A nanobody against a Bacillaceae DUF2573 protein

The nanobody covered a helical surface of a DUF2573 domain-containing protein from Bacillaceae, where aromatic and aliphatic side chains lay among lysines and arginines. All structures and binding outcomes here came from a predictive model, and nothing was measured at the bench.

Target: MANEFEEKFDALLKKYTELLLGDWSEEKQAKVEKWVMYTYISKSMPALTKHWNDTYPQAKEEVINLIREIKTLNDQHREAMANKKKQ

Starting nanobody: QVQLVESGGGLVQPGGSLRLSCAASGSIFFIYSMGWYRQAPGEQRESVASMNSFFGPTYADSVKGRFTISRDNAKNTVALQMNSLKPEDTAVYYCHADVLSDDGNFDYWGQGTQVTVSS

A model of the two together, with the target as the first chain:
């Protein structure tokens, strides 16, 4: 069973996903979490992510596609927010 | 290998303007941010302006209202329009980017371009 901390931390991740992408789904949150962790690991230990990319080239391509999907959804959300303010 | 190339530095009178440009090239998966730092002789390198791909621009307080950062996503370039320049803006300006790539690094620096504001 998840404890109180885990539920509150999940609420943070859900809200982050909603604010970043404009809506939420379990699948979108899971992608955002992987993107955040991969990016932070790439920043703090870039040699590790290079080794992982070289070892698992198919998984590397999946991560790249996931990042591009998040960027697309974020761009759409930011554009929608800008158009809403013009109304 | 990811490389950052700056241009547009030079000598200008107080109150004048300059436009810096930086282009990123190489095997780039994603650019998280691109921006500018500066360093004057005997000073620490300081952030000037940054464009985050998700959250937009941020500026140092000392340049707010005078400098404008913009990004051309199609060309992976960032530009810094510097207006109302002051002698205290004199520094070497470095392009900096956080980039996801295949070359085993994350943050990248340009070689720097000198900006001198002097009469």
């Amino acid at each position: 069973m998840a404890n109180e901390f885990e539920e509150k931390f999940d609420a943070l991740l859900k809200k982050y996903t909603e604010l970043l992408l404009g809506d939420w789904s379990e699948e979108k949150q899971a992608k955002v979490e992987k993107w955040v962790m991969y990016t932070y690991i790439s920043k703090s230990m870039p040699a590790l992510t290079k080794h992982w990319n070289d070892t698992y080239p198919q998984a590397k391509e999946e991560v790249i596609n996931l990042i591009r999907e998040i960027k697309t959804l974020n761009d759409q959300h930011r554009e929608a927010m800008a158009n809403k303010k013009k109304q | 290998q990811v490389q950052l190339v700056e241009s547009g530095g030079g000598l200008v009178q107080p109150g004048g303007s300059l436009r810096l440009s930086c282009a990123a090239s190489g095997s780039i998966f994603f650019i998280y941010s691109m921006g500018w730092y500066r360093q004057a002789p005997g000073e620490q390198r300081e952030s000037v302006a940054s464009m985050n791909s998700f959250f937009g621009p941020t500026y140092a307080d000392s340049v707010k209202g005078r400098f404008t950062i913009s990004r051309d996503n199609a060309k992976n370039t960032v530009a810094l329009q510097m207006n109302s320049l002051k002698p205290e803006d004199t520094a070497v300006y470095y392009c900096h980017a956080d980039v996801l790539s295949d070359d085993g690094n994350f943050d990248y620096w340009g070689q720097g371009t000198q900006v001198t504001v002097s009469s």

Numbering ran sequentially along each chain, without an antibody scheme. Each variant was built from, and compared with, the incumbent, the best design so far. Mutations were always in the nanobody.

The first variant paired G56A in CDR2 with L100V in CDR3. G56 had grazed target R78, and L100 target S42 and I67. Predicted binding was much weaker, with no reliable placement of the nanobody. The loop may have needed glycine's flexibility, or leucine's reach may have mattered.

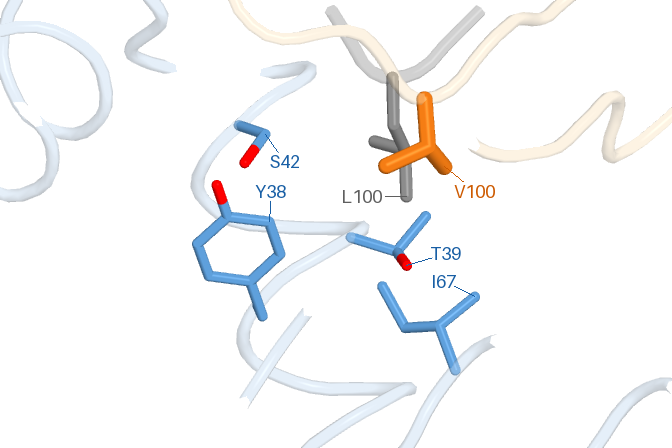
L100V near target Y38, T39, S42 and I67, with the old side chain gray, the new one orange and target residues blue. Each close-up shows one of several predicted models, with close polar atoms joined by dashes; the text follows the consensus of the predictions, so the two can differ.

Y32F, in CDR1, came with L100Y. Y32 had rested against target W35, while L100 lightly touched target S42 and I67. The modelled interface deteriorated sharply and its geometry became uncertain. A bulky ring at 100 may have crowded the helix, though Y32F was not separately assessed.

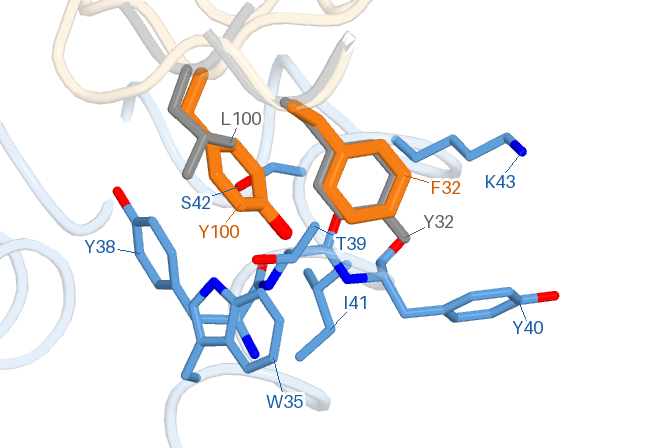
L100Y and Y32F, laid onto the earlier pose, with target W35, Y38, T39 and S42.

Y32H and F55I changed the ring beside target W35 and the CDR2 ring lying on target L20. Computed binding went far down, leaving no trustworthy pose. Branched isoleucine perhaps covered L20 less well than a flat ring, but either mutation could have been responsible.

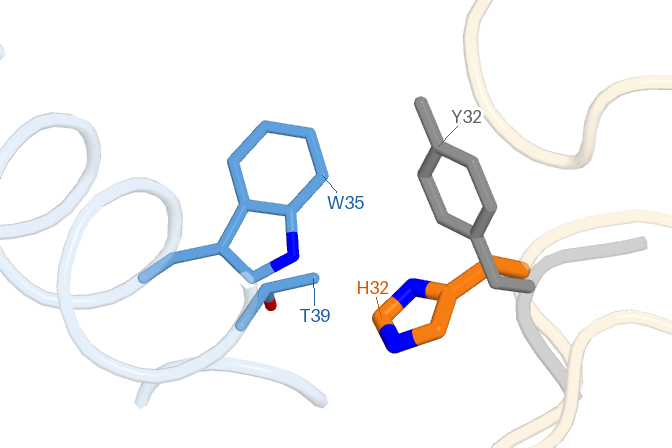
Y32H with target W35 and T39.

F106K replaced a CDR3 ring that lay against target S42 and K43. Predicted binding was essentially unchanged. The lysine only brushed K43, and nanobody Y32 lost its contact with target W35, as did F54 its backbone hydrogen bond with target R78. Apparently the ring at 106 was dispensable. The incumbent stayed.

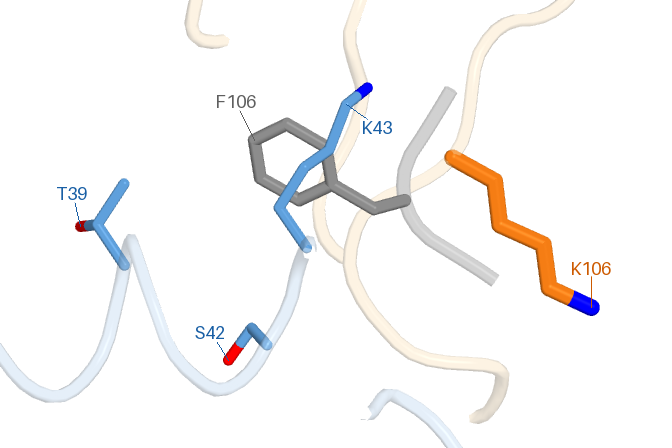
F106K with target T39, S42 and K43.

F30L and Y32D altered CDR1, where F30 had leaned on target I67 and K71, and Y32 on target W35. The predicted effect was strongly negative, and no dependable complex emerged. Leucine may have covered too little of I67, or a charge beside W35 may have been costly.

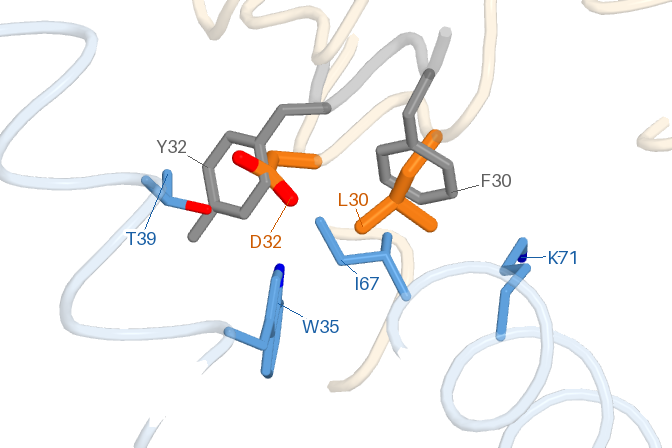
F30L and Y32D with target W35, T39, I67 and K71.

Y32D next appeared with F106E, putting acids where rings had met target W35, S42 and K43. The pair was predicted to impair binding severely, and the model could not settle on a pose. Glutamate near K43 looked complementary, but a carboxylate that sheds water without finding a well-placed partner can be a liability.

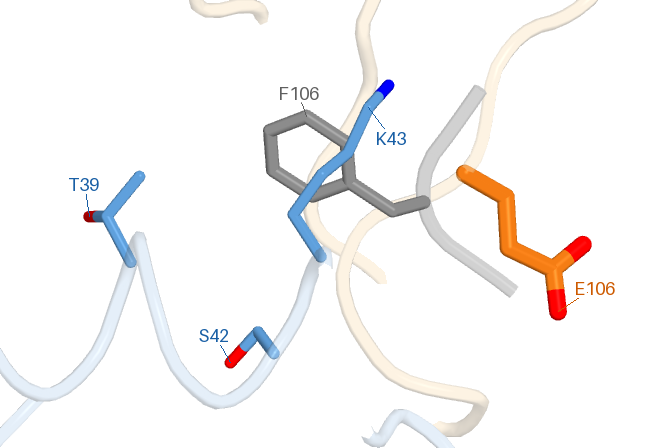
F106E with target T39, S42 and K43.

F54L and G56K changed CDR2. F54 had nestled among target L20, W35, I70, K71 and N74, with a backbone hydrogen bond to R78, which G56 grazed. Computed binding dropped steeply, without a credible pose. Leucine may have underfilled this site, and lysine may have repelled R78.

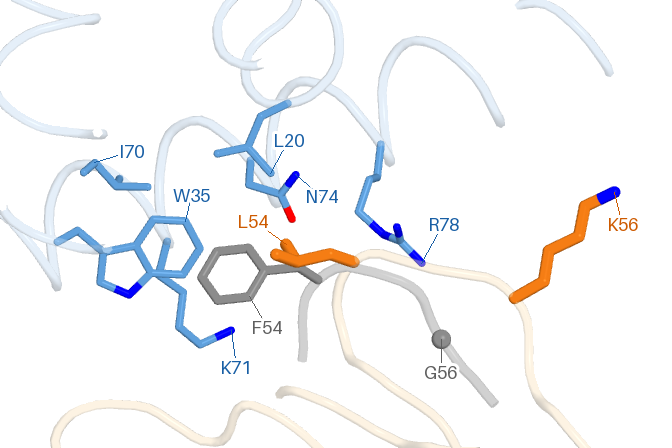
F54L and G56K with target L20, W35, I70, K71, N74 and R78.

F54M and G56A revisited that ring beside target W35 and I70 and the glycine near target R78. Again the modelled interface deteriorated badly, and no placement was convincing. Flexible methionine might have been a poor substitute for a ring, although G56A, shared with the first variant, was equally suspect.

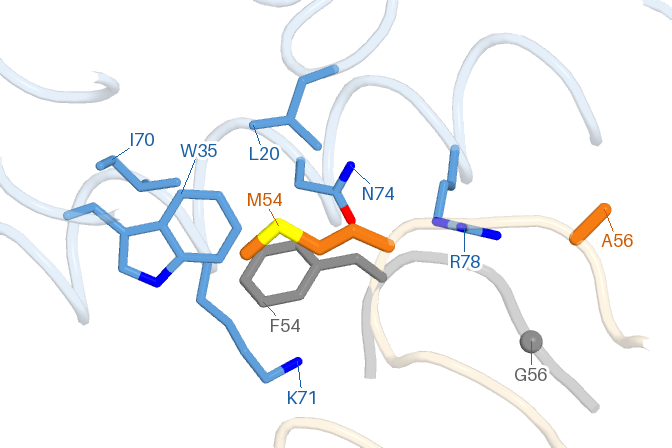
F54M and G56A with target L20, W35, I70, K71, N74 and R78.

N105Q and D107E each lengthened a CDR3 side chain by one methylene. N105 had skimmed target P46, and D107 had no lasting target contact. Predicted binding was stronger, and this variant became the incumbent. Q105 still skimmed P46 and E107 had no steady partner, so the contacts did not explain the gain.

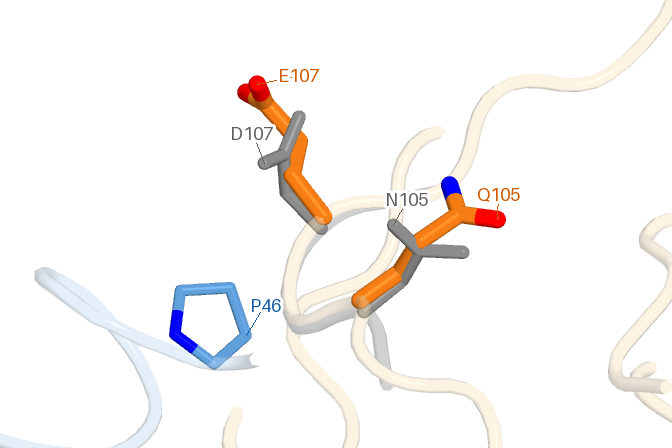
N105Q and D107E with target P46.

F29D exchanged a CDR1 ring lying on target K60 and I64 for an acid. The modelled interface improved, and the mutation was carried forward. D29 formed a salt bridge with K60, kept contact with I64 and added a backbone hydrogen bond with target R68. A carboxylate probably suited this basic patch better than a ring.

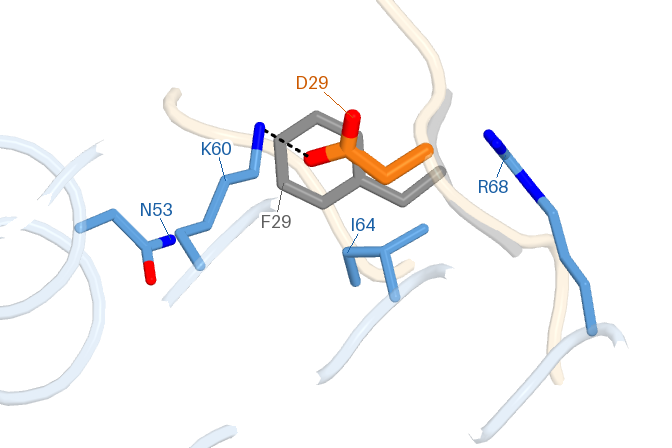
F29D with target N53, K60, I64 and R68.

D29N and F30P removed the charge paired with target K60 and the ring on target I67 and K71. Predicted binding was far weaker, with no reliable pose. Asparagine could not form a salt bridge, and proline may also have distorted the loop.

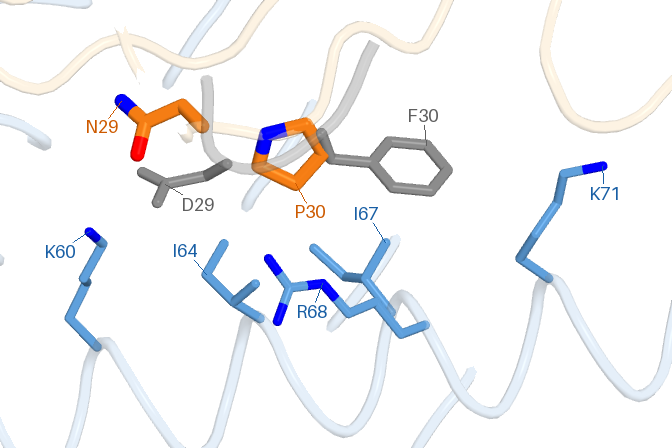
F30P and D29N, laid onto the earlier pose, with target K60, I64, I67, R68 and K71.

S53A accompanied F54H. S53 had made a backbone hydrogen bond with target K71, while F54 sat against target W35, I70, K71 and N74. Computed binding went down a long way. A53 kept its bond and pressed against K71. H54 touched target L20, W35 and N74 but lost I70 and K71, suggesting that a smaller, more polar ring fitted poorly, though S53A may have contributed.

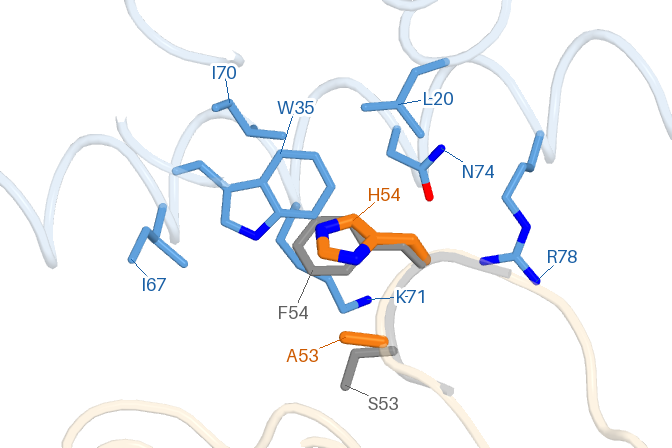
F54H and S53A with target L20, W35, I70, K71, N74 and R78.

D29M replaced the acid that engaged target K60, I64 and R68. The predicted effect was negative. Methionine lay against K60 and I64 without the salt bridge or the R68 bond. Elsewhere, nanobody D102 lost a hydrogen bond to target N53 and moved away from target D54, and F106 left target T39. Like the original phenylalanine, methionine apparently offered less here than a negative charge.

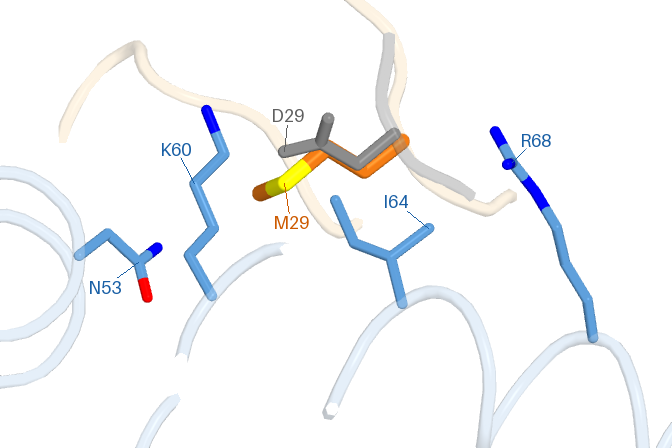
D29M with target N53, K60, I64 and R68.

S101D changed a CDR3 serine that only brushed target N53. The modelled interface deteriorated greatly. D101 found no steady partner. Nanobody D98 and D103 gained salt bridges with target K43 and K50, and F54's backbone bond moved from target R78 to N74, but D102 lost hydrogen bonds to target K50 and N53. Another acid may have unsettled this already acidic loop.

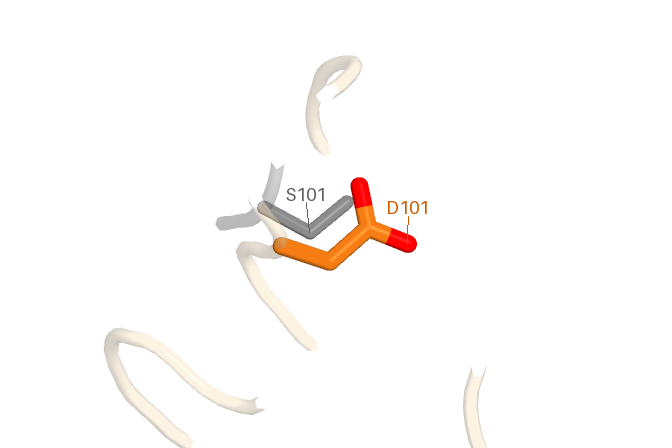
S101D, with no target residue near enough to be drawn.

S53R and G104L enlarged two small residues, the serine bonded through the backbone to target K71 and a CDR3 glycine skimming target P46, A47 and K50. They were predicted to impair binding heavily, and the pose became uncertain. Arginine may have repelled target K71 and R78, or leucine may have lacked room.

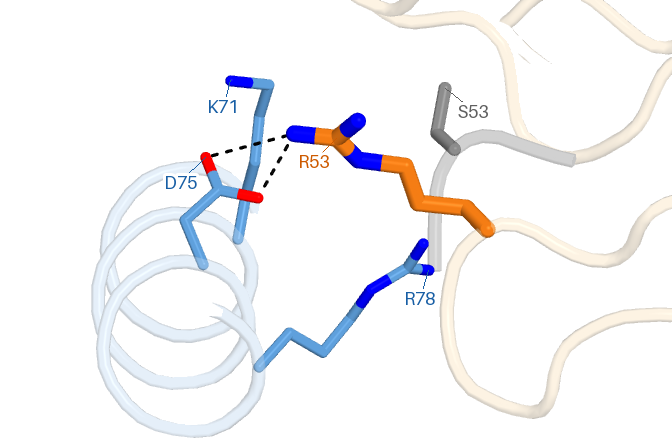
S53R with target K71, D75 and R78.

F30S and F106E removed the rings on target I67 and K71 and on target T39, S42 and K43. Computed binding fell drastically, with no trustworthy complex. Since lysine had been tolerated at 106, losing F30 or introducing the acid seemed likelier causes than losing the F106 ring.

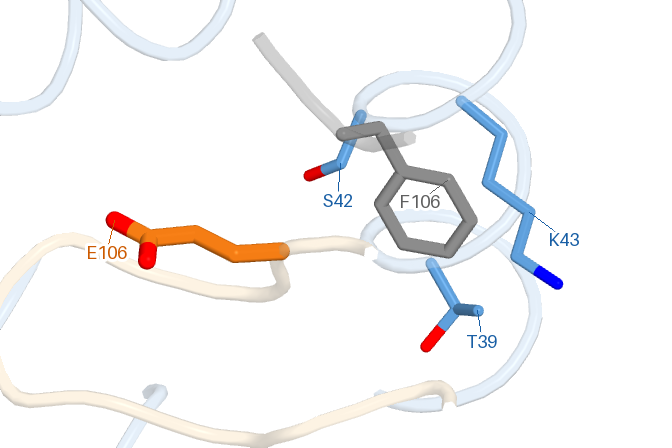
F106E with target T39, S42 and K43.

D102L replaced a CDR3 acid that hydrogen-bonded with target K50 and N53 and formed a salt bridge with K60, while sitting near the like-charged target D54. Predicted binding was much weaker, and the nanobody had no dependable placement. The polar contacts probably outweighed any repulsion from D54.

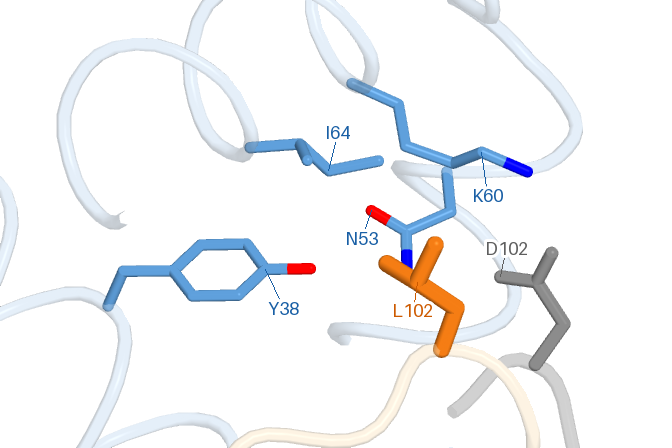
D102L with target Y38, N53, K60 and I64.

Y32N and S101T changed the ring on target W35 and T39 and the serine brushing target N53. The predicted effect was positive, and both were kept. Neither new residue touched the target steadily. Nanobody F55 took over the backbone bond with target R78 from F54, which gained one with N74. Nanobody D98 paired with target K43, while D102 lost its earlier hydrogen bonds to K50 and N53. Much of this had also happened with S101D, so the contacts left the gain unexplained, but the Y32 ring was evidently not essential.

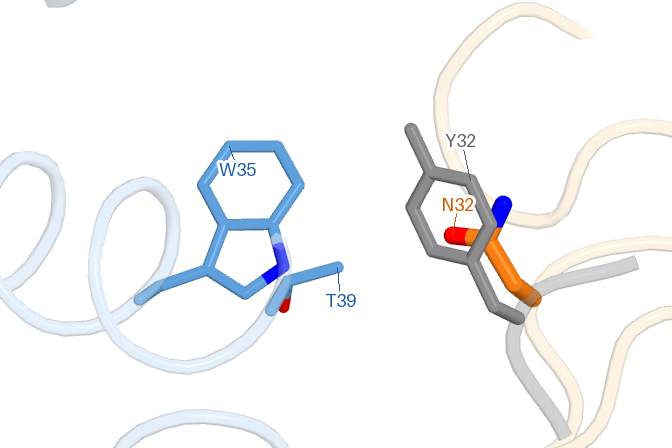
Y32N with target W35 and T39.

That variant was the best overall, carrying F29D, Y32N, S101T, N105Q and D107E. Its predicted binding was far stronger than the starting design's, and its interface was modelled with confidence.

Final nanobody: QVQLVESGGGLVQPGGSLRLSCAASGSIDFINSMGWYRQAPGEQRESVASMNSFFGPTYADSVKGRFTISRDNAKNTVALQMNSLKPEDTAVYYCHADVLTDDGQFEYWGQGTQVTVSS

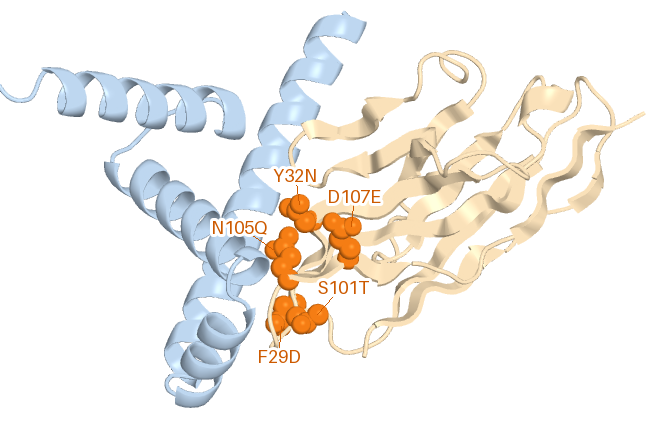
The final complex, with the target pale blue, the nanobody pale orange and the side chains that differ from the start as orange spheres.

The predictions favored a binder with aromatic rings over the target's nonpolar patches and acids beside its lysines. Nanobody F54 sat against target W35, I70, K71 and N74, F55 on Y16 and L20, and F30 on I67 and K71. Every variant replacing one of these rings fared much worse, though each also carried another mutation.

The clearest evidence, from single mutations, favored aspartates at nanobody 29 and 102, both paired with target K60. In the final model, nanobody D98 and E107 also paired with target K43, and D103 with K50, while L100 met target Y38 and Q105 made a backbone hydrogen bond with target S42. Position 106 tolerated lysine, and neutral, polar asparagine and threonine served together at 32 and 101.

The predictions argued against hydrophobic residues at 29 or 102 and an acid at 101. Less certainly, because the mutations came in pairs, they disfavored acids at 32 or 106 and replacing S53, G56, L100 or G104.